# Mut7-C minibinder: mutant notes

The target is the Mut7-C RNAse domain-containing protein from unclassified candidate division KSB1.

Target sequence: MKCEADAIKFAVDVMLGKLARWLRILGYDTFYNPNLSAMELLKIARDENRLLLTRNKHLLSQADSVQHLLVESNHPKVQLKQVIATFNLDTSSYIFRLCTLCNTEVHPLPKDKLPDNIPKSIRDGTEFFYQCPYCLRVYWKGSHIKRFREFLDSL

Starting binder sequence: QDLEEEALFLAAILMSTGDIPPNEEEYRWLEGQLDAHFDPSVTPEQKRQILAMVRRILREIRAAQ

A structure prediction model produced every structure and binding outcome on this page; none of them was measured.

## The W22 patch and R137

The first mutant carried F9Y/H37E. Affinity for the target after F9Y/H37E was predicted to be unchanged, so the starting design stayed the parent. Binder F9, on helix 1, lay against target R21, W22 and I25, and Y9 kept all three contacts. At the far end of helix 2, H37 had packed on target L101. E37 kept that contact and added a salt bridge with R137, a sensible pairing of opposite charges. The new bridge apparently added little in this background.

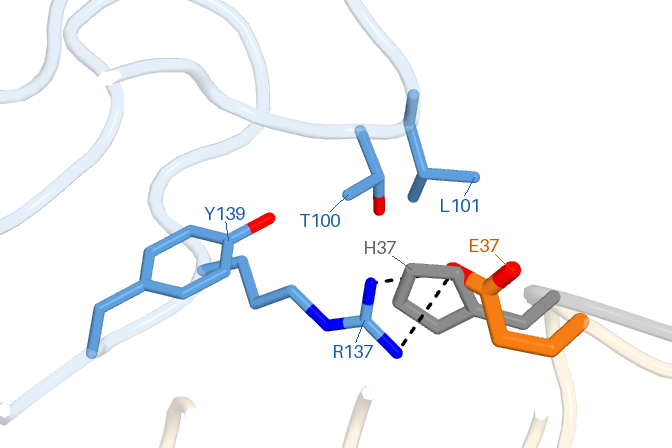
H37E on the binder, with the old side chain in gray, the new one in orange and target residues T100, L101, R137 and Y139 in blue. These views use one predicted model apiece and draw its polar contacts as dashes; only those that persist from model to model count as bonds in the text.

## The end of helix 1

The next mutant combined S16L/D19Q. The predicted consequence of S16L/D19Q was preserved binding, and the parent was kept. S16, near the end of helix 1, had only grazed target W140 and G142. L16 reached a greasy group, I25, I95, F96 and F148, while its backbone paired with that of G142. In the loop that follows, D19 had no lasting contact and Q19 made only slight ones. The contacts alone would have suggested a gain, and they don't explain why none was predicted.

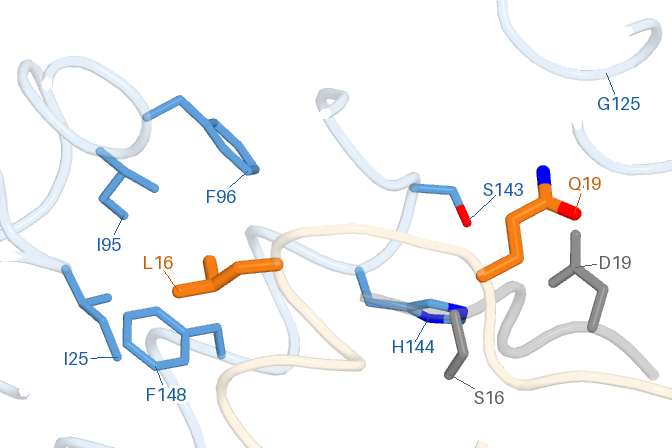
S16L and D19Q, with the old binder laid onto the new pose, beside target residues I25, I95, F96, G125, S143, H144 and F148.

L8E/T17Q/D19Q came next, again on the starting design. With L8E/T17Q/D19Q present, the binder's hold on the target was predicted to tighten, and this mutant became the new parent. L8, on helix 1, had packed on target F151. E8 still touched F151, reached L155 and formed a salt bridge with K77. T17 had no steady contact, whereas Q17 packed on F96 and W140 and bonded to W140 through its backbone. Q19 made no steady contact. I13 lost its packing on I25 and T100. The new charge pair at K77 probably helped, but the three replacements were not separated.

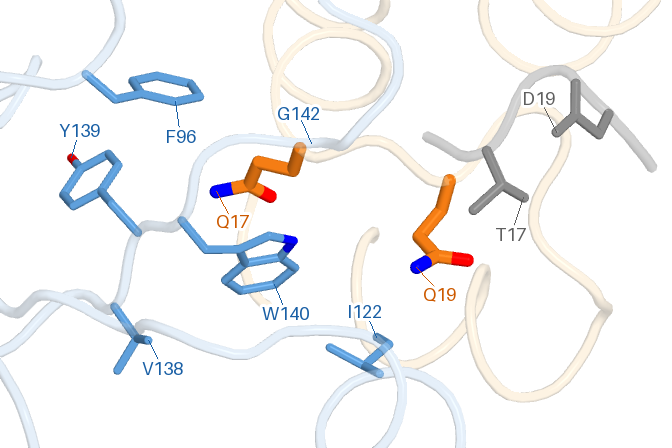
T17Q and D19Q, with the old binder laid onto the new pose, beside target residues F96, I122, V138, Y139, W140 and G142.

## From W22 to F148

F9M/N23S was tried on the new parent. F9M/N23S was predicted to weaken binding, and the parent stayed. F9 had packed on target R21 and W22, while N23, in the loop before helix 2, had only brushed S121. The model gave no reliable placement for the mutant, so its contacts can't be compared. Methionine is greasy but has no aromatic ring, which may suit W22 less well. N23S could also have contributed.

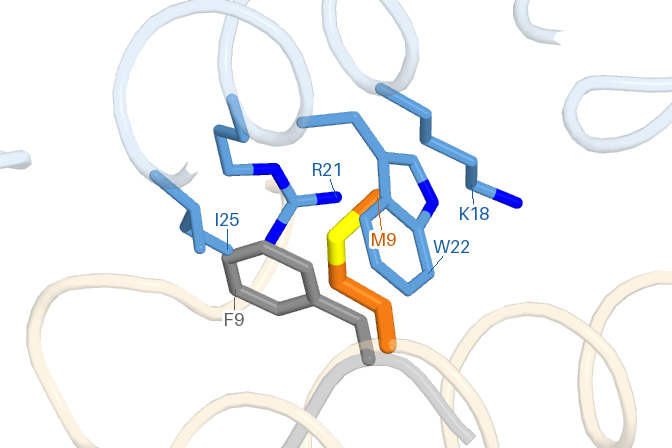
F9M on helix 1 of the binder, with target residues K18, R21, W22 and I25.

The following mutant held M15F/E25R/E26L/L30F. Due to M15F/E25R/E26L/L30F, the interaction was predicted to be undermined, and the parent was retained. In the parent, M15 packed on target F148 and F151, and E25 on P119. E26 hydrogen-bonded to S121 and packed on I122, while L30 covered I122 and W140. The mutant's pose was too uncertain to read. One likely cost was at position 26, where a leucine side chain cannot hydrogen-bond to S121, but any of the four replacements may have done harm.

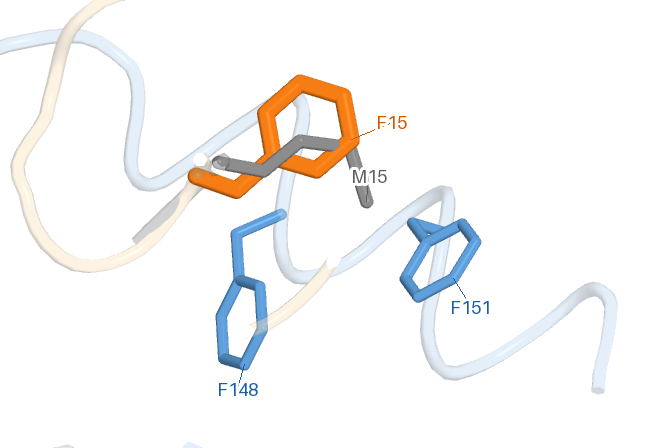
M15F on helix 1 of the binder, with target residues F148 and F151.

A12V/M15Y returned to the same face of helix 1. Affinity for the target after A12V/M15Y was predicted to be unchanged, and the parent was not replaced. A12 had packed on target W22 and F151; V12 held W22 and exchanged F151 for F148. M15 had packed on F148 and F151; Y15 kept F148 and exchanged F151 for R147. Contacts lost at F151 were thus roughly balanced by others nearby, which fits the flat result.

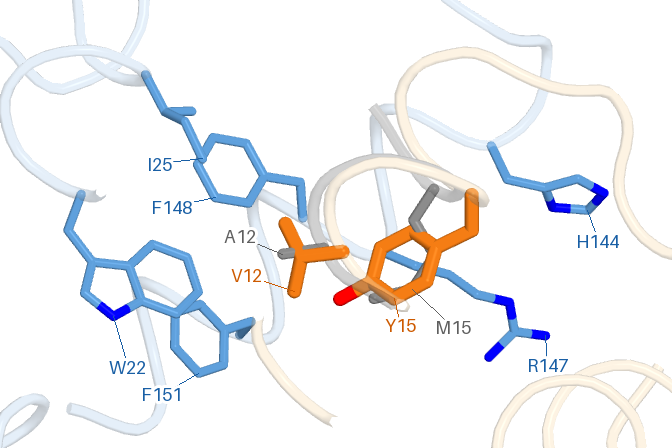
M15Y and A12V on helix 1 of the binder, with target residues W22, I25, H144, R147, F148 and F151.

## K77 and the start of helix 1

E8K/F9V changed two neighbors on helix 1. The predicted consequence of E8K/F9V was weakened binding, and the parent stayed in place. E8 had bridged target K77 and packed on F151 and L155, while F9 covered R21 and W22. No trustworthy pose was available for the mutant. The charge reversal offers a plausible reason, since K8 would repel K77 where E8 had attracted it. The smaller, non-aromatic V9 may have added to the loss.

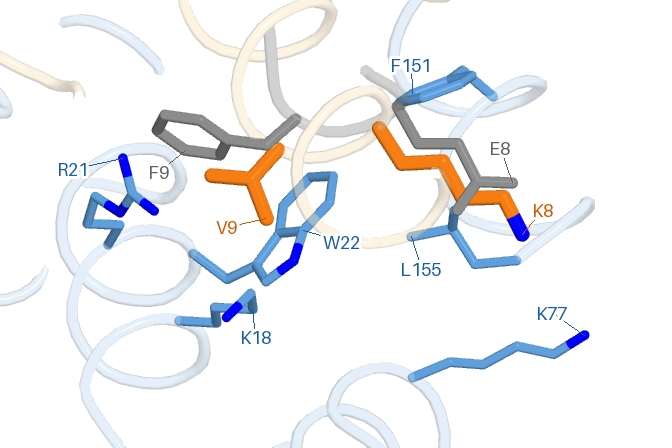
F9V and E8K on helix 1 of the binder, with target residues K18, R21, W22, K77, F151 and L155.

E8P/F9Y/E25H/E26R touched both target-facing helices. With E8P/F9Y/E25H/E26R present, the binder's hold was predicted to loosen greatly, and the parent was kept. The replacements put at risk the E8 salt bridge with target K77, the E25 packing on P119, and the E26 contacts with S121 and I122. The mutant's own contacts could not be read with confidence. P8 has no charge to offer K77, and proline fits poorly within a helix, so it is a likely contributor, though not an isolated one.

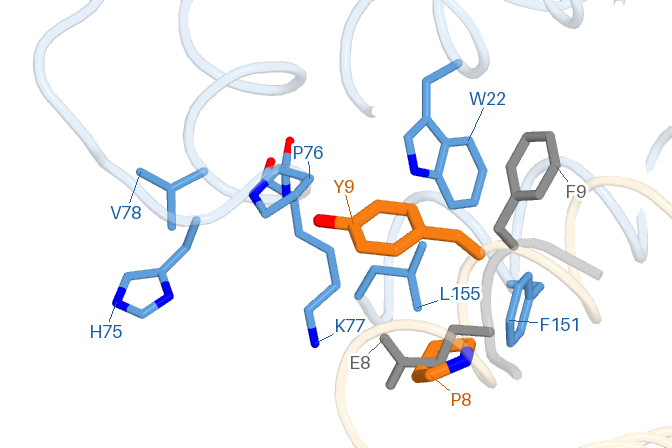
F9Y and E8P, with the mutant laid onto the earlier design's pose, beside target residues W22, H75, P76, K77, V78, F151 and L155.

## Across both helices

The next mutant was F9Y/S16L/W29Y/H37E. F9Y/S16L/W29Y/H37E was predicted to improve binding by a wide margin, and it became the new parent. Y9 packed on target R21, W22 and I25. L16 spread over I95, F96, I145 and F148, keeping the backbone pairing with G142. On helix 2, E37 bridged R137 and hydrogen-bonded to T100. Y29 still packed on N117, I118, P119 and W140, but lost W29's hydrogen bonds to N117 and its packing on I122. More greasy contact at position 16 and the new charge pair at 37 probably contributed; how much each replacement gave is unknown.

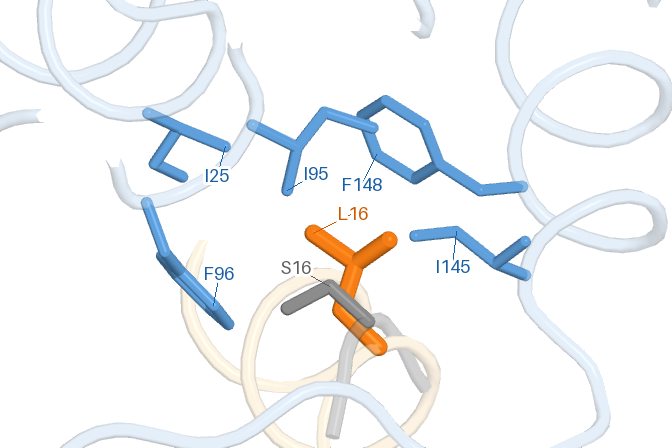
S16L on helix 1 of the binder, with target residues I25, I95, F96, I145 and F148.

D2E/Y9G/Q17W followed. Due to D2E/Y9G/Q17W, the interaction was predicted to be severely undermined, and the parent stayed. D2 had only grazed target K18, and E2 had no steady contact. G9 gave up the packing on R21 and I25 and hardly touched W22. W17, by contrast, gained contacts with R137, V138 and Y139 beside F96 and W140. E5 also lost its salt bridge with K18. Glycine has no side chain to cover W22, which probably outweighed the gains at 17.

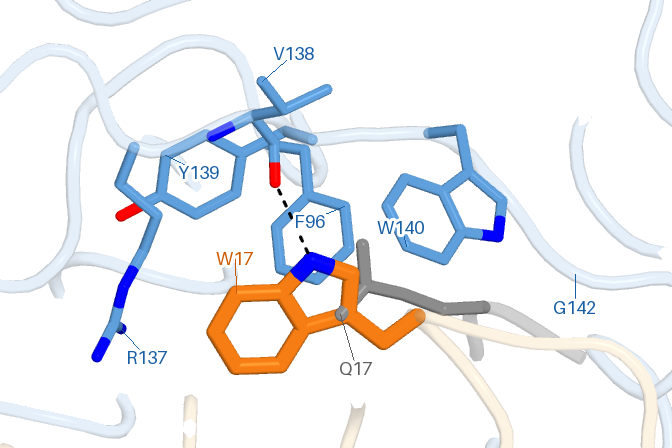
Q17W at the end of helix 1 of the binder, with target residues F96, R137, V138, Y139, W140 and G142.

The next set was E8L/Y9L/L16T/Y29W. Affinity for the target after E8L/Y9L/L16T/Y29W was predicted to be reduced, and the parent was kept. L8 packed on target F151 and L155 but lost the salt bridge with K77. L9 kept R21 and W22 but not I25. T16 held I95 and F148 while losing F96, I145 and the backbone pairing with G142. W29 kept Y29's packing and regained a hydrogen bond to N117. The smaller, more polar T16 and the uncharged L8 are both reasonable suspects.

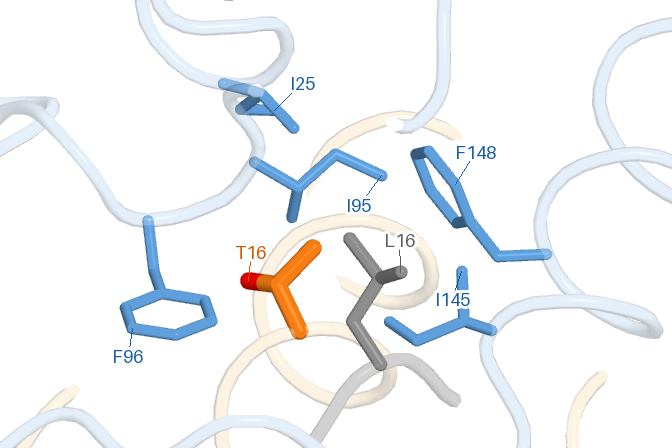
L16T near the end of helix 1 of the binder, with target residues I25, I95, F96, I145 and F148.

## The acidic positions and R147

E5L/E6M/E26A/R62H removed three acidic side chains. The predicted consequence of E5L/E6M/E26A/R62H was severely weakened binding, and the parent remained. E5 had bridged target K18, and E6 had bridged R21; L5 and M6 made only glancing contacts. A26 still packed on I122 but lost P119 and the hydrogen bond to S121. Position 62, on helix 3, touched nothing steadily before or after. Losing two charge pairs is the likeliest reason, with E26A a possible contributor.

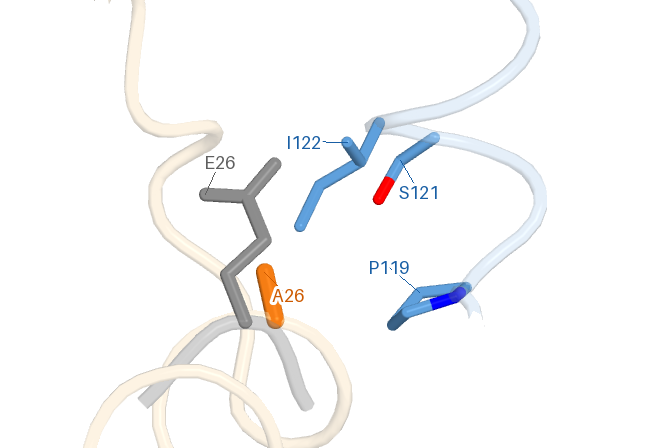
E26A on helix 2 of the binder, with target residues P119, S121 and I122.

M15D/Y27W was tried next. With M15D/Y27W present, the binder's hold was predicted to tighten, and this mutant became the new parent. M15 had packed on target R147, F148 and F151, whereas D15 only skimmed R147. I61, on helix 3, moved its packing from F151 to R147. Position 27, on helix 2, had no steady target contact with either residue. An acid near R147 is compatible in charge, but no salt bridge was modelled, and the contacts don't account for the gain.

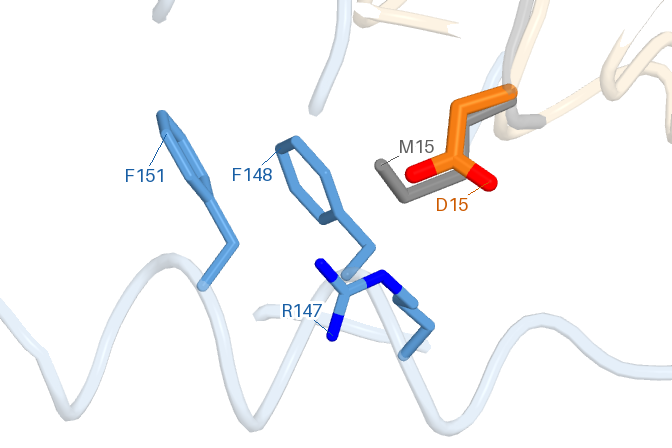
M15D on helix 1 of the binder, with target residues R147, F148 and F151.

## Helix 2 near L101, and K18

N23T/A36P was built on that parent. N23T/A36P was predicted to weaken binding greatly, and the parent was retained. N23 had lightly touched target S121, and A36, near the end of helix 2, had lightly touched L101. Neither contact was substantial, and the mutant's pose was too unsure to interpret. Proline tends to disrupt a helix, so A36P may have disturbed the binder's own fold.

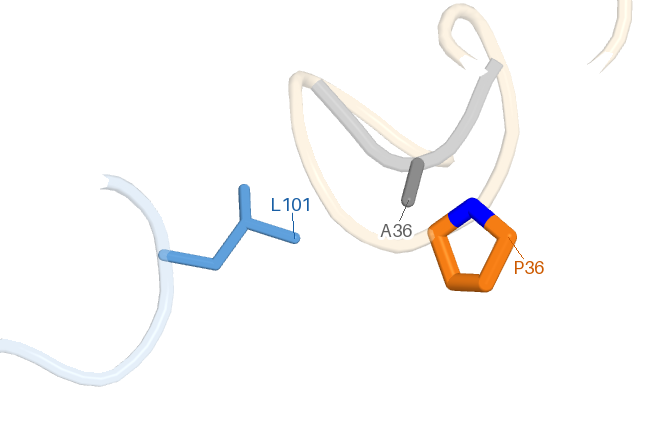
A36P, with the mutant laid onto the earlier design's pose, beside target residue L101.

A36P/I50V/I57M carried the same proline with two changes on helix 3. Due to A36P/I50V/I57M, the interaction was again predicted to be badly undermined, and the parent stayed. P36 actually packed on target L101, while positions 50 and 57 had no steady target contact. The whole pose shifted, however, and E5 and E6 lost their salt bridges with K18 and R21. A helix disturbed by proline would fit both mutants, although neither tested A36P alone.

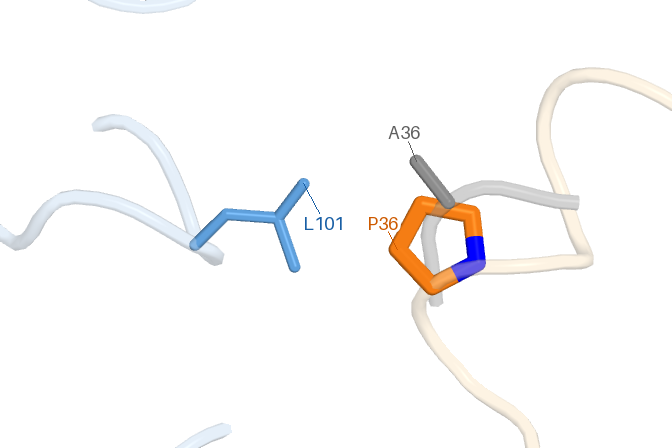
A36P near the end of helix 2 of the binder, with target residue L101.

E5L/L10M/L34V was also made from this parent. Affinity for the target after E5L/L10M/L34V was predicted to be reduced, so the parent was kept. L5 still packed on target K18 and P76 but lost the salt bridge with K18. E6 formed one with K18 instead. L10 and L34 had barely met R21 and R137, and their replacements made no steady contact. The lost charge at position 5 is the clearest candidate.

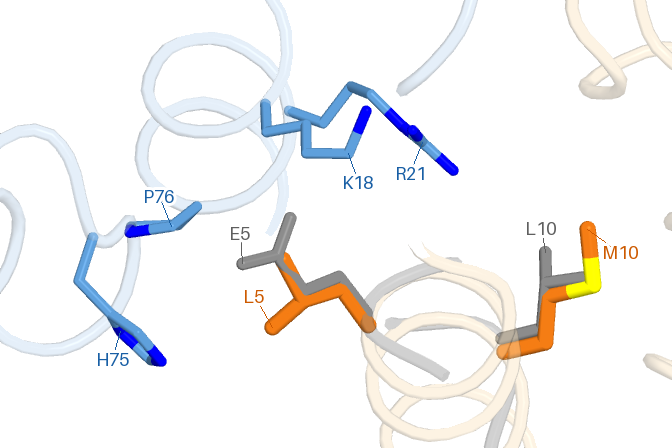
E5L and L10M on helix 1 of the binder, with target residues K18, R21, H75 and P76.

## The final design

The overall best was the M15D/Y27W mutant, predicted to bind far better than the starting design. It carried L8E, F9Y, M15D, S16L, T17Q, D19Q, Y27W, W29Y and H37E.

Final binder sequence: QDLEEEAEYLAAILDLQGQIPPNEEEWRYLEGQLDAEFDPSVTPEQKRQILAMVRRILREIRAAQ

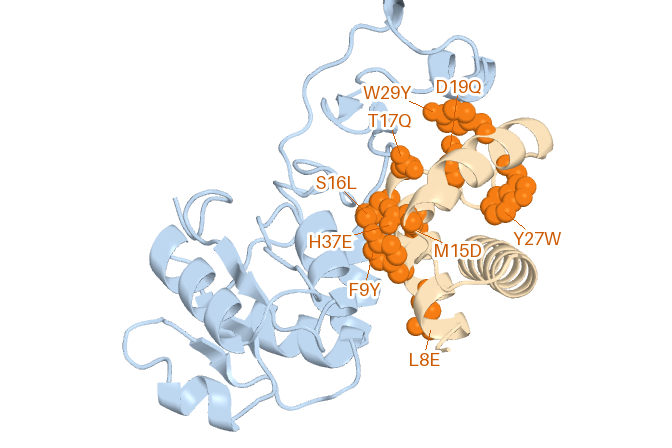
The whole final complex, with the target in pale blue, the binder in pale orange and the side chains that differ from the start as orange spheres.

## What this target wants from a binder

The predictions favor acids facing the target's basic residues: E5 toward K18, E6 toward R21, E8 toward K77 and E37 toward R137. Every mutant that removed the acid at 5, 6 or 8 was predicted to be worse, though always alongside other changes.

Position 9 wants an aromatic side chain over W22. F and Y both served, while M, V, L and G appeared only in weaker mutants. Position 16 favors a large greasy residue against I95, F96 and F148, and leucine looked better suited than threonine. On helix 2, position 29 should stay aromatic beside N117, I118, P119 and W140; the choice between W and Y is unsettled. E26 is worth keeping for S121 and I122, since L, R and A all came in weaker combinations.

Position 15 remains open: Y was tolerated, D arrived with a gain and F with a loss, none of them tested alone. Avoid lysine facing K77, glycine at 9, and proline within the helices, especially at 36. Extra contacts are no guarantee either, as Q17W showed: they did not make up for what was lost elsewhere.